User: My target is a DUF4158 domain-containing protein from Gammaproteobacteria, possibly just one domain of it. Where does my 68-residue minibinder sit?

Target: MTTRGKTTGKSERLSVLNNAEQEALYGLPDFDDAQQLEFLTMDESELALACSRRGLHAQIYCILQIAYFKAKHLFFRFGWKDVKDDCDFILRRYFGGAYLPDEFPTRHERYAQREILWSR

Starting binder: SPEVDSPAETLIAIKKFLAEKGEITPEVADKSVAMLERMVENGEENPENLDKFLAFFRELIAEQEAQQ

Predicted complex (target, then binder):
């Protein structure tokens, strides 16, 4: 009688997850360089969708959510500070190195209001 | 001031785009529900937002099925 099931029981009981396992399944992706190249590369239809968004923040948000969906099949809530490295990658690759403004108080106020409470 | 798409508007467009490609599967929906339920249990999300998400996701799946 060999009872070595204790070590395999954890993997068969995915509902009992430690913090690292929860982060791996449900956490915002933390791409290394190879993963940035893989997931932040957009095909023609994905770029067309992103470019159809009004405003640079919305275009980048579109690319980010597509990439994260490709990686984990989830959509994520995040702040811009949480995705800074991926935003920089996108800006360099698709937007000629443009900056997301953070030194224009009037623009910051408009973006913050639109991100939280935008209504037509 | 110029109009800018909100994150909510952009996400709706993304979900429709993915649905047209057949990528919004019941398995994707189940994973999303599981994540939100864990966030609610951990105090990271409002339980009312789970209900809103479920209603929205049901609409999206219905639109995907109607187009097939």

Expert: The site is largely helical, with a hydrophobic surface that includes target L49, Y61, C62, F69 and F75, and a basic loop carrying R53 and R54. The binder's first helix covers that surface, its D5 pairs with both arginines, and its second helix reaches target Y26 and L74. All structures and binding outcomes here are computed predictions, and none comes from an assay.

User: Predict the outcome of the binder mutations A13S and A34R on complex formation.

Expert: Complex formation is predicted to be strongly disfavoured. Binder A13, in the first helix, grazes target L49 and R53, while A34, in the second, rests on target Y26. The candidate has no reliable pose, so contacts cannot show which of the more polar replacements is responsible.

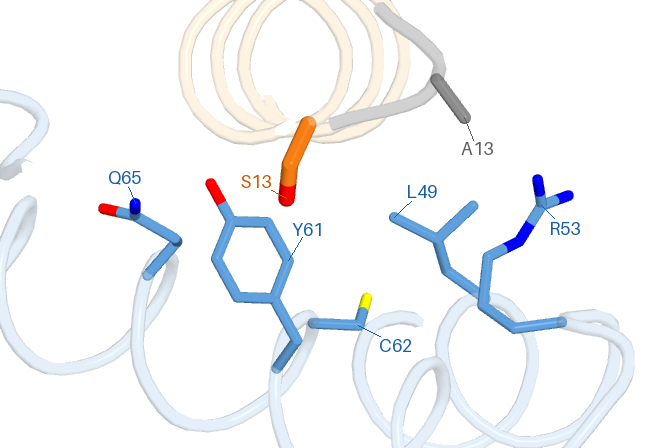
A13S laid onto the earlier pose, with the old side chain gray, the new one orange, and target L49, R53 and Y61 among the blue residues. Dashes in these pictures mark polar contacts in a single prediction; a bond that most other predictions lack is treated as absent in the text.

User: Does the binder bind better with E3D and I14L?

Expert: No, it is predicted to bind far worse. Binder position 3, in the opening loop, stays marginal. In the first helix, L14 keeps target Q65 and F75 but trades C62 for L49 and I66. The pose shifts, and the second helix loses contacts with target Y26, K72 and H73. Leucine's different branching may fit poorly, though this candidate does not isolate it.

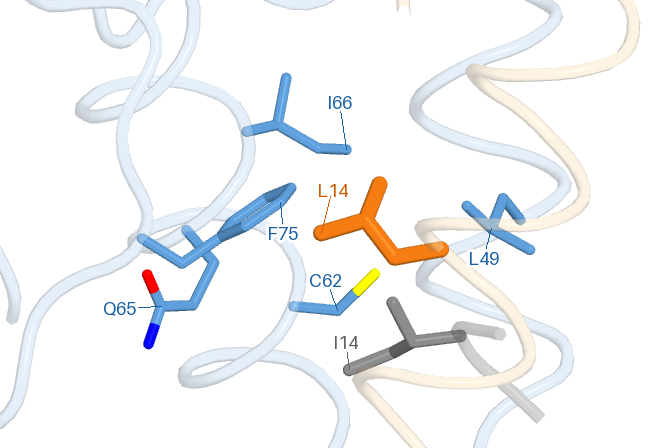
I14L with target L49, C62, Q65, I66 and F75.

User: What is the expected binding outcome of A13V with K31F?

Expert: Probably greatly diminished binding. Binder V13 sits more fully against target L49 and R53. However, K31 in the second helix lies against target Y26 and L74 and hydrogen-bonds to the K72 backbone, whereas phenylalanine only brushes K72 and H73 in a shifted pose. Either that loss or the added bulk at 13 could be responsible.

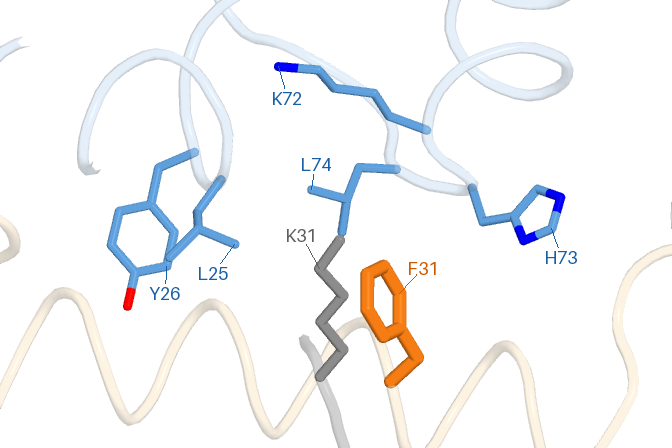
K31F with target Y26, K72, H73 and L74.

User: Would ordering D5S with K31H give me a better binder?

Expert: No, a far worse one is predicted. Serine at binder loop position 5 keeps the hydrogen bonds to the target R54 backbone but loses the salt bridges to R53 and R54. Binder H31 still meets target Y26 and L74, without the bond to K72, and the pose moves. Removing an acid beside two arginines is a plausible cost, though K31H may contribute.

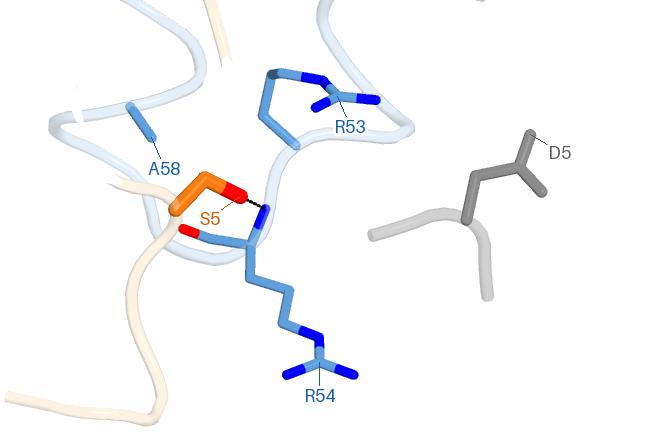
D5S with target R53, R54 and A58, the old binder laid onto the new pose.

User: What consequence does R58E have for binding?

Expert: Binding is predicted to become stronger. Binder R58, in the third helix, has no lasting target contact, whereas glutamate lies against target K10 and L74 and forms a salt bridge with K10. Reversing the charge probably lets this helix approach the lysine.

As the pose shifts, binder V4, I14 and D51 gain target G55, I66 and R77 respectively. Binder I14 leaves target Q65, and binder E23 and V28 ease off target F69. R58E is carried forward in the best design so far.

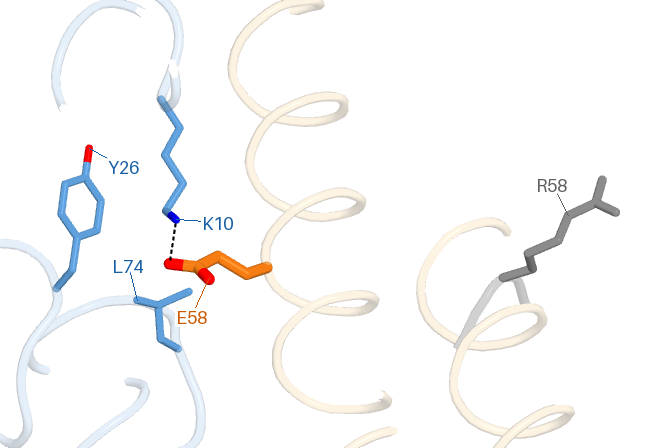
R58E with target K10, Y26 and L74, the old binder laid onto the new pose.

User: I'm planning to add E3K and I14V to that design. What happens to binding?

Expert: Predicted binding decreases sharply, and no dependable pose emerges. Valine may underfill the space that binder I14 occupies against target C62, I66 and F75, while lysine at 3 may be repelled by target R54. Both explanations are inferences from the earlier pose.

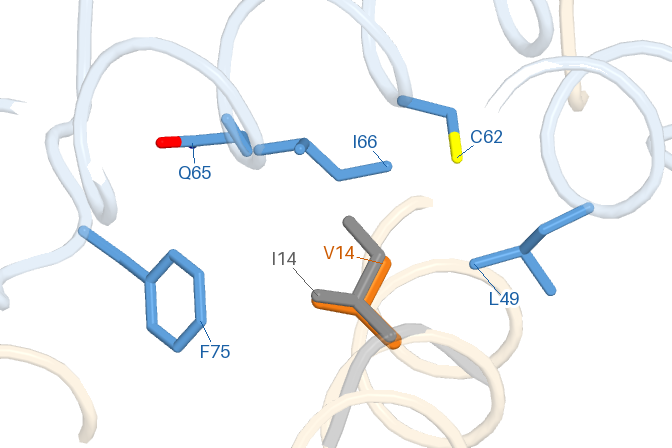
I14V laid onto the earlier pose, with target C62, I66 and F75.

User: Predict the outcome of I24T on complex formation.

Expert: Complex formation is predicted to be strongly disfavoured. Binder I24, in the loop after the first helix, rests against target F69, which threonine hardly reaches. As the only mutation, it accounts for the loss, probably because a smaller, polar side chain covers the aromatic ring poorly.

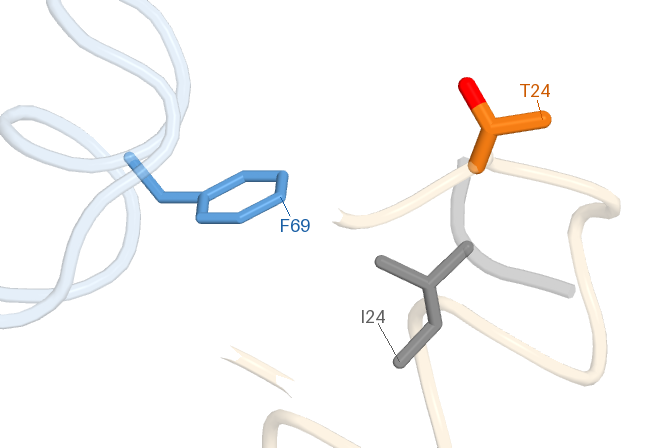
I24T with target F69.

User: Does the binder bind better with E3W and F17L?

Expert: No, predicted binding is about the same. Binder W3 reaches target R107 and R110, with a backbone hydrogen bond to R110. In the first helix, L17 keeps phenylalanine's partners, target S45, E46 and L49, so the ring seems dispensable. Elsewhere, binder K21 gains a salt bridge to target E46 while binder E9 loses one to target R54, so gains and losses may cancel.

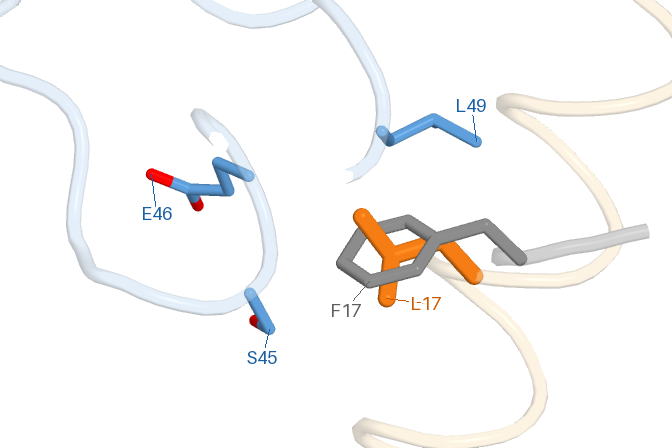
F17L with target S45, E46 and L49.

User: What is the expected binding outcome of E3N?

Expert: Probably unchanged binding. Binder E3 only skims target R54, and asparagine is similarly loose near R54, G55 and R110. Binder P2 gains a backbone hydrogen bond to target R54 without evident benefit. The charge at position 3 appears unnecessary.

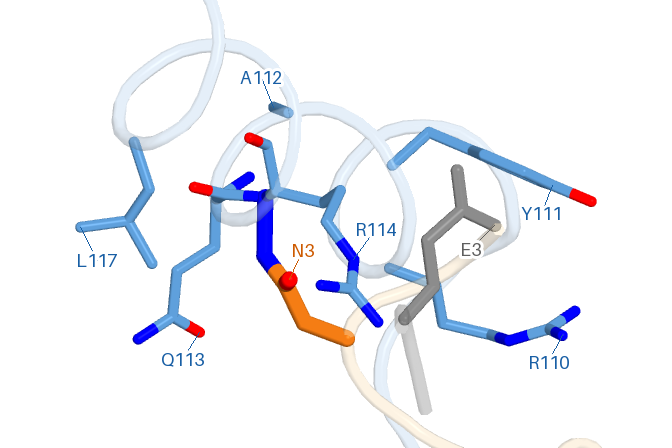
E3N with target R110, Y111 and R114.

User: Would ordering E3D with V4E give me a better binder than I have now?

Expert: No, an equivalent one is predicted. Binder D3 stays at the fringe of target R54. Next along the loop, V4 touches target G55, while glutamate also meets R54 and hydrogen-bonds to H57. An acid looks compatible with this basic region, but the added contacts bring no clear gain. The best design so far still carries only R58E.

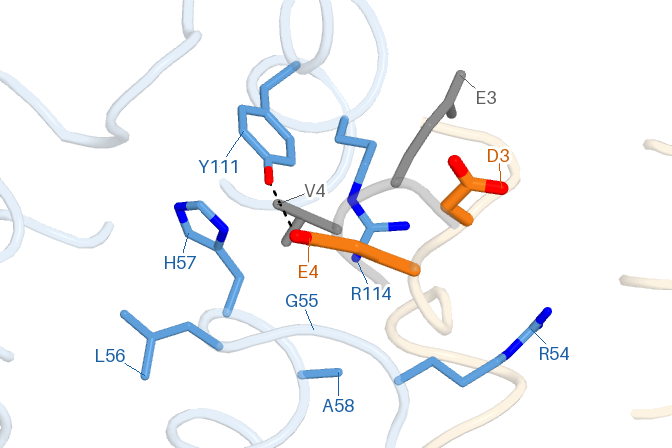
V4E and E3D with target R54, G55 and H57.

User: What consequence does V4E with K15L have for binding?

Expert: Modelled binding becomes stronger. Binder E4 again adds target R54 to its G55 contact. In the first helix, L15 lies on target F75 as lysine does, plausibly giving the ring a more hydrophobic neighbour with no charge to bury. The previous candidate hints that V4E is insufficient, but K15L is not tested alone, so the credit goes to the pair. Both join R58E in the best design so far.

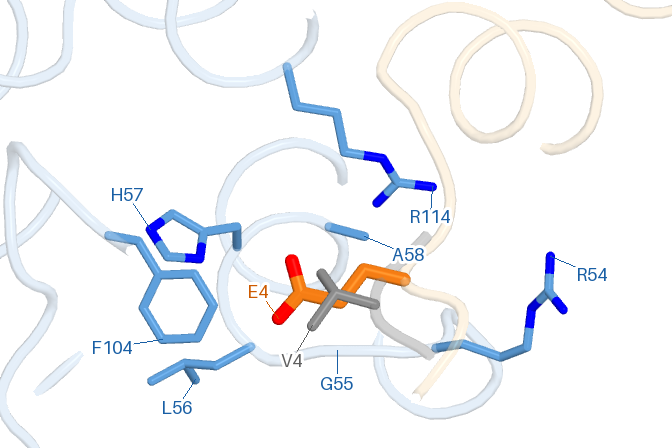
V4E with target R54, G55 and H57.

User: I'm planning to introduce L54R. What happens to binding?

Expert: Binding is expected to stay put. Binder L54, in the third helix, contacts target F75, F76 and R77. Arginine keeps both phenylalanines but puts a like charge near R77. Its long aliphatic stem may stand in for leucine well enough to make that tolerable.

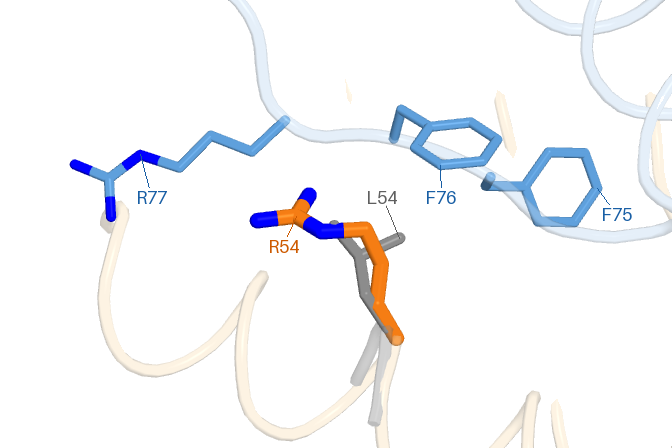
Binder L54R with target F75, F76 and R77.

User: Predict the outcome of E9R with E58R on complex formation.

Expert: Complex formation is predicted to be strongly disfavoured. In the first helix, binder R9 loses glutamate's salt bridge to target R54 and only grazes R53. Binder R58 gives up target K10 and L74. The pose shifts, also separating binder I24 from target F69 and binder D51 from target R77. Both mutations put positive charge near basic target residues, and one undoes an earlier gain, but the share due to E9R is unknown.

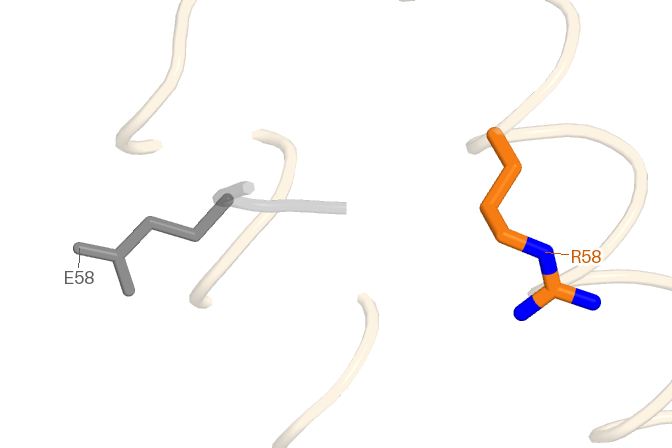
E58R, the old binder laid onto the new pose, with no target residue near enough to draw.

User: Does the binder bind better with S6W?

Expert: No, it is predicted to bind about the same. Neither serine nor tryptophan at this loop position holds a contact with the target, which may be why the bulk is tolerated. The pose does shift, and binder E4 slips off target R54 at no apparent cost.

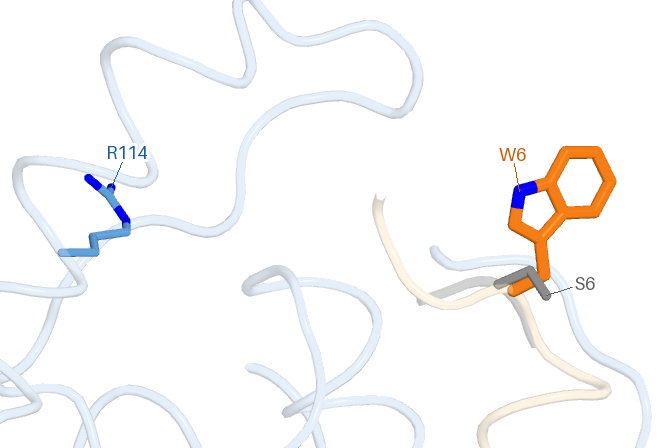
S6W with target R114.

User: What is the expected binding outcome of E4S with S6E?

Expert: Probably unchanged binding. Binder S4 has only glancing contact with target R54, G55 and R114, where glutamate sits against the first two. Binder E6 just reaches target R114. This again suggests that close contact at position 4 is optional.

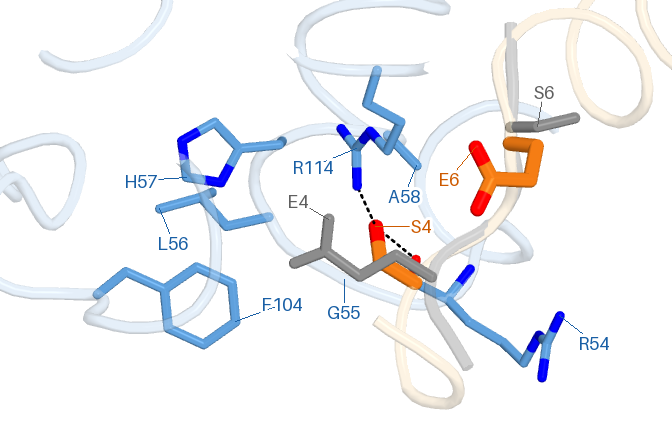
E4S and S6E with target R54, G55 and R114.

User: Would ordering P7K with P47F give me a better binder?

Expert: No, the prediction is an equivalent binder. Binder P7, early in the first helix, nestles against target Y61, L117 and W118, and lysine keeps only Y61. In the third helix, F47 settles against target R77, which proline scarcely touches. An aromatic ring suits arginine, so that gain might offset the loss, or both may be minor.

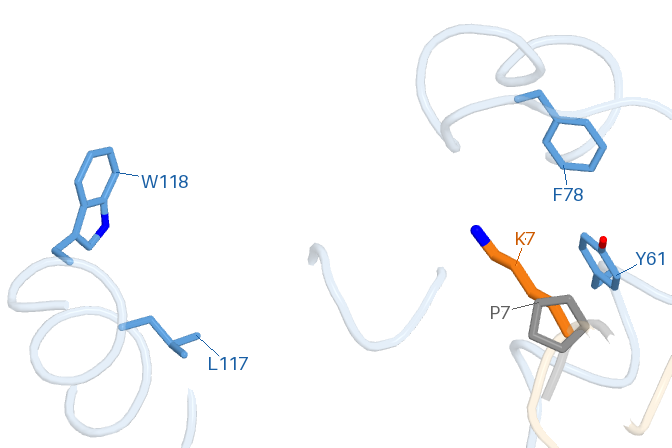
P7K with target Y61, L117 and W118.

User: What consequence does E3D alone have for binding?

Expert: None is predicted; binding is essentially unchanged. Binder E3 brushes target R54 and R110, and the shorter aspartate brushes only R54. This points to I14L as the likelier cause of the earlier loss with E3D, although the surrounding design differs.

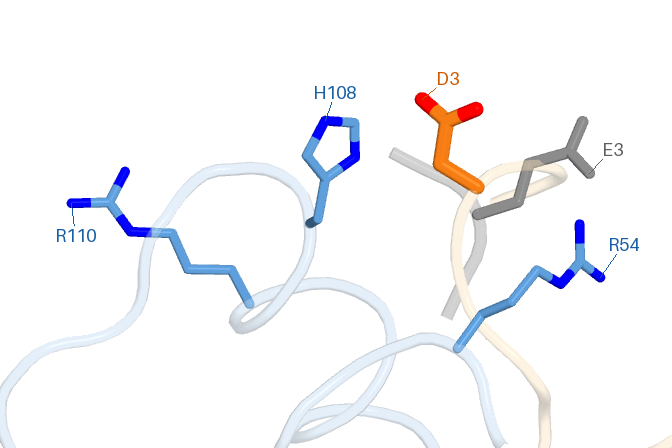
E3D with target R54, H108 and R110.

User: I'm planning to introduce E23M and F57N. What happens to binding?

Expert: Computed binding stays put. In the loop after the first helix, binder M23 lies against target F69, which glutamate hardly meets. In the third helix, N57 keeps target F75 but loses phenylalanine's contact with F69. Methionine may replace the lost cover on that ring, though neither mutation is isolated.

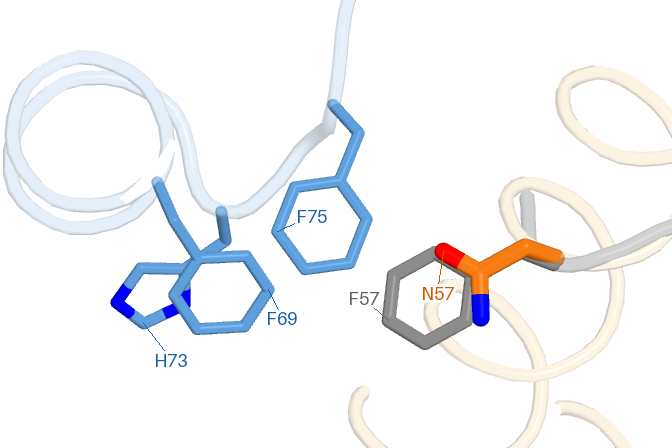
F57N with target F69, H73 and F75.

User: Which design is best overall, and what does this target want from a binder?

Expert: The best carries V4E, K15L and R58E. It is predicted to bind far better than the starting design, with a confidently modelled interface.

Final binder: SPEEDSPAETLIAILKFLAEKGEITPEVADKSVAMLERMVENGEENPENLDKFLAFFEELIAEQEAQQ

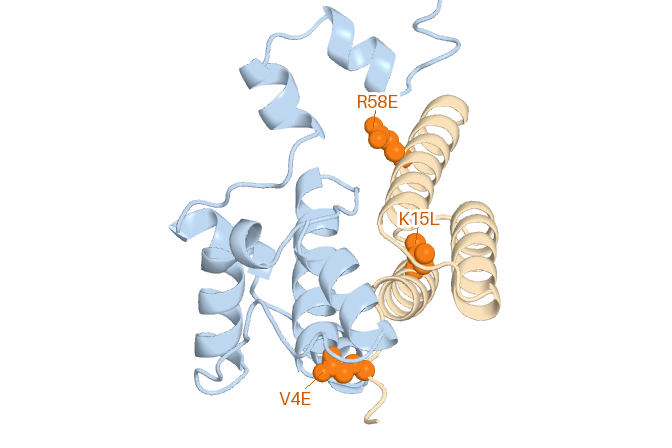
The whole final complex, with the target pale blue, the binder pale orange, and the V4E, K15L and R58E side chains as orange spheres.

The predictions favor a hydrophobic centre flanked by acids. In the binder's first helix, P7, T10, L11, I14, L15 and L18 cover the target surface around Y61, C62, I66, F69 and F75. Binder I24 adds a bulky nonpolar contact with target F69, and binder L54 and F57 meet target F75 from the third helix. Around this centre, binder D5 pairs with target R53 and R54, E9 with target R54, and D51 with target R77, while E58 lies against target K10.

They argue against a small polar residue at binder position 24 and against arginine at 58. With less certainty, because those mutations come in pairs, they favor keeping isoleucine at 14, acids at 5 and 9, lysine at 31 and alanine at 13 and 34. Binder positions 3, 4 and 6 accept varied side chains, and extra contacts there do not reliably improve predicted binding.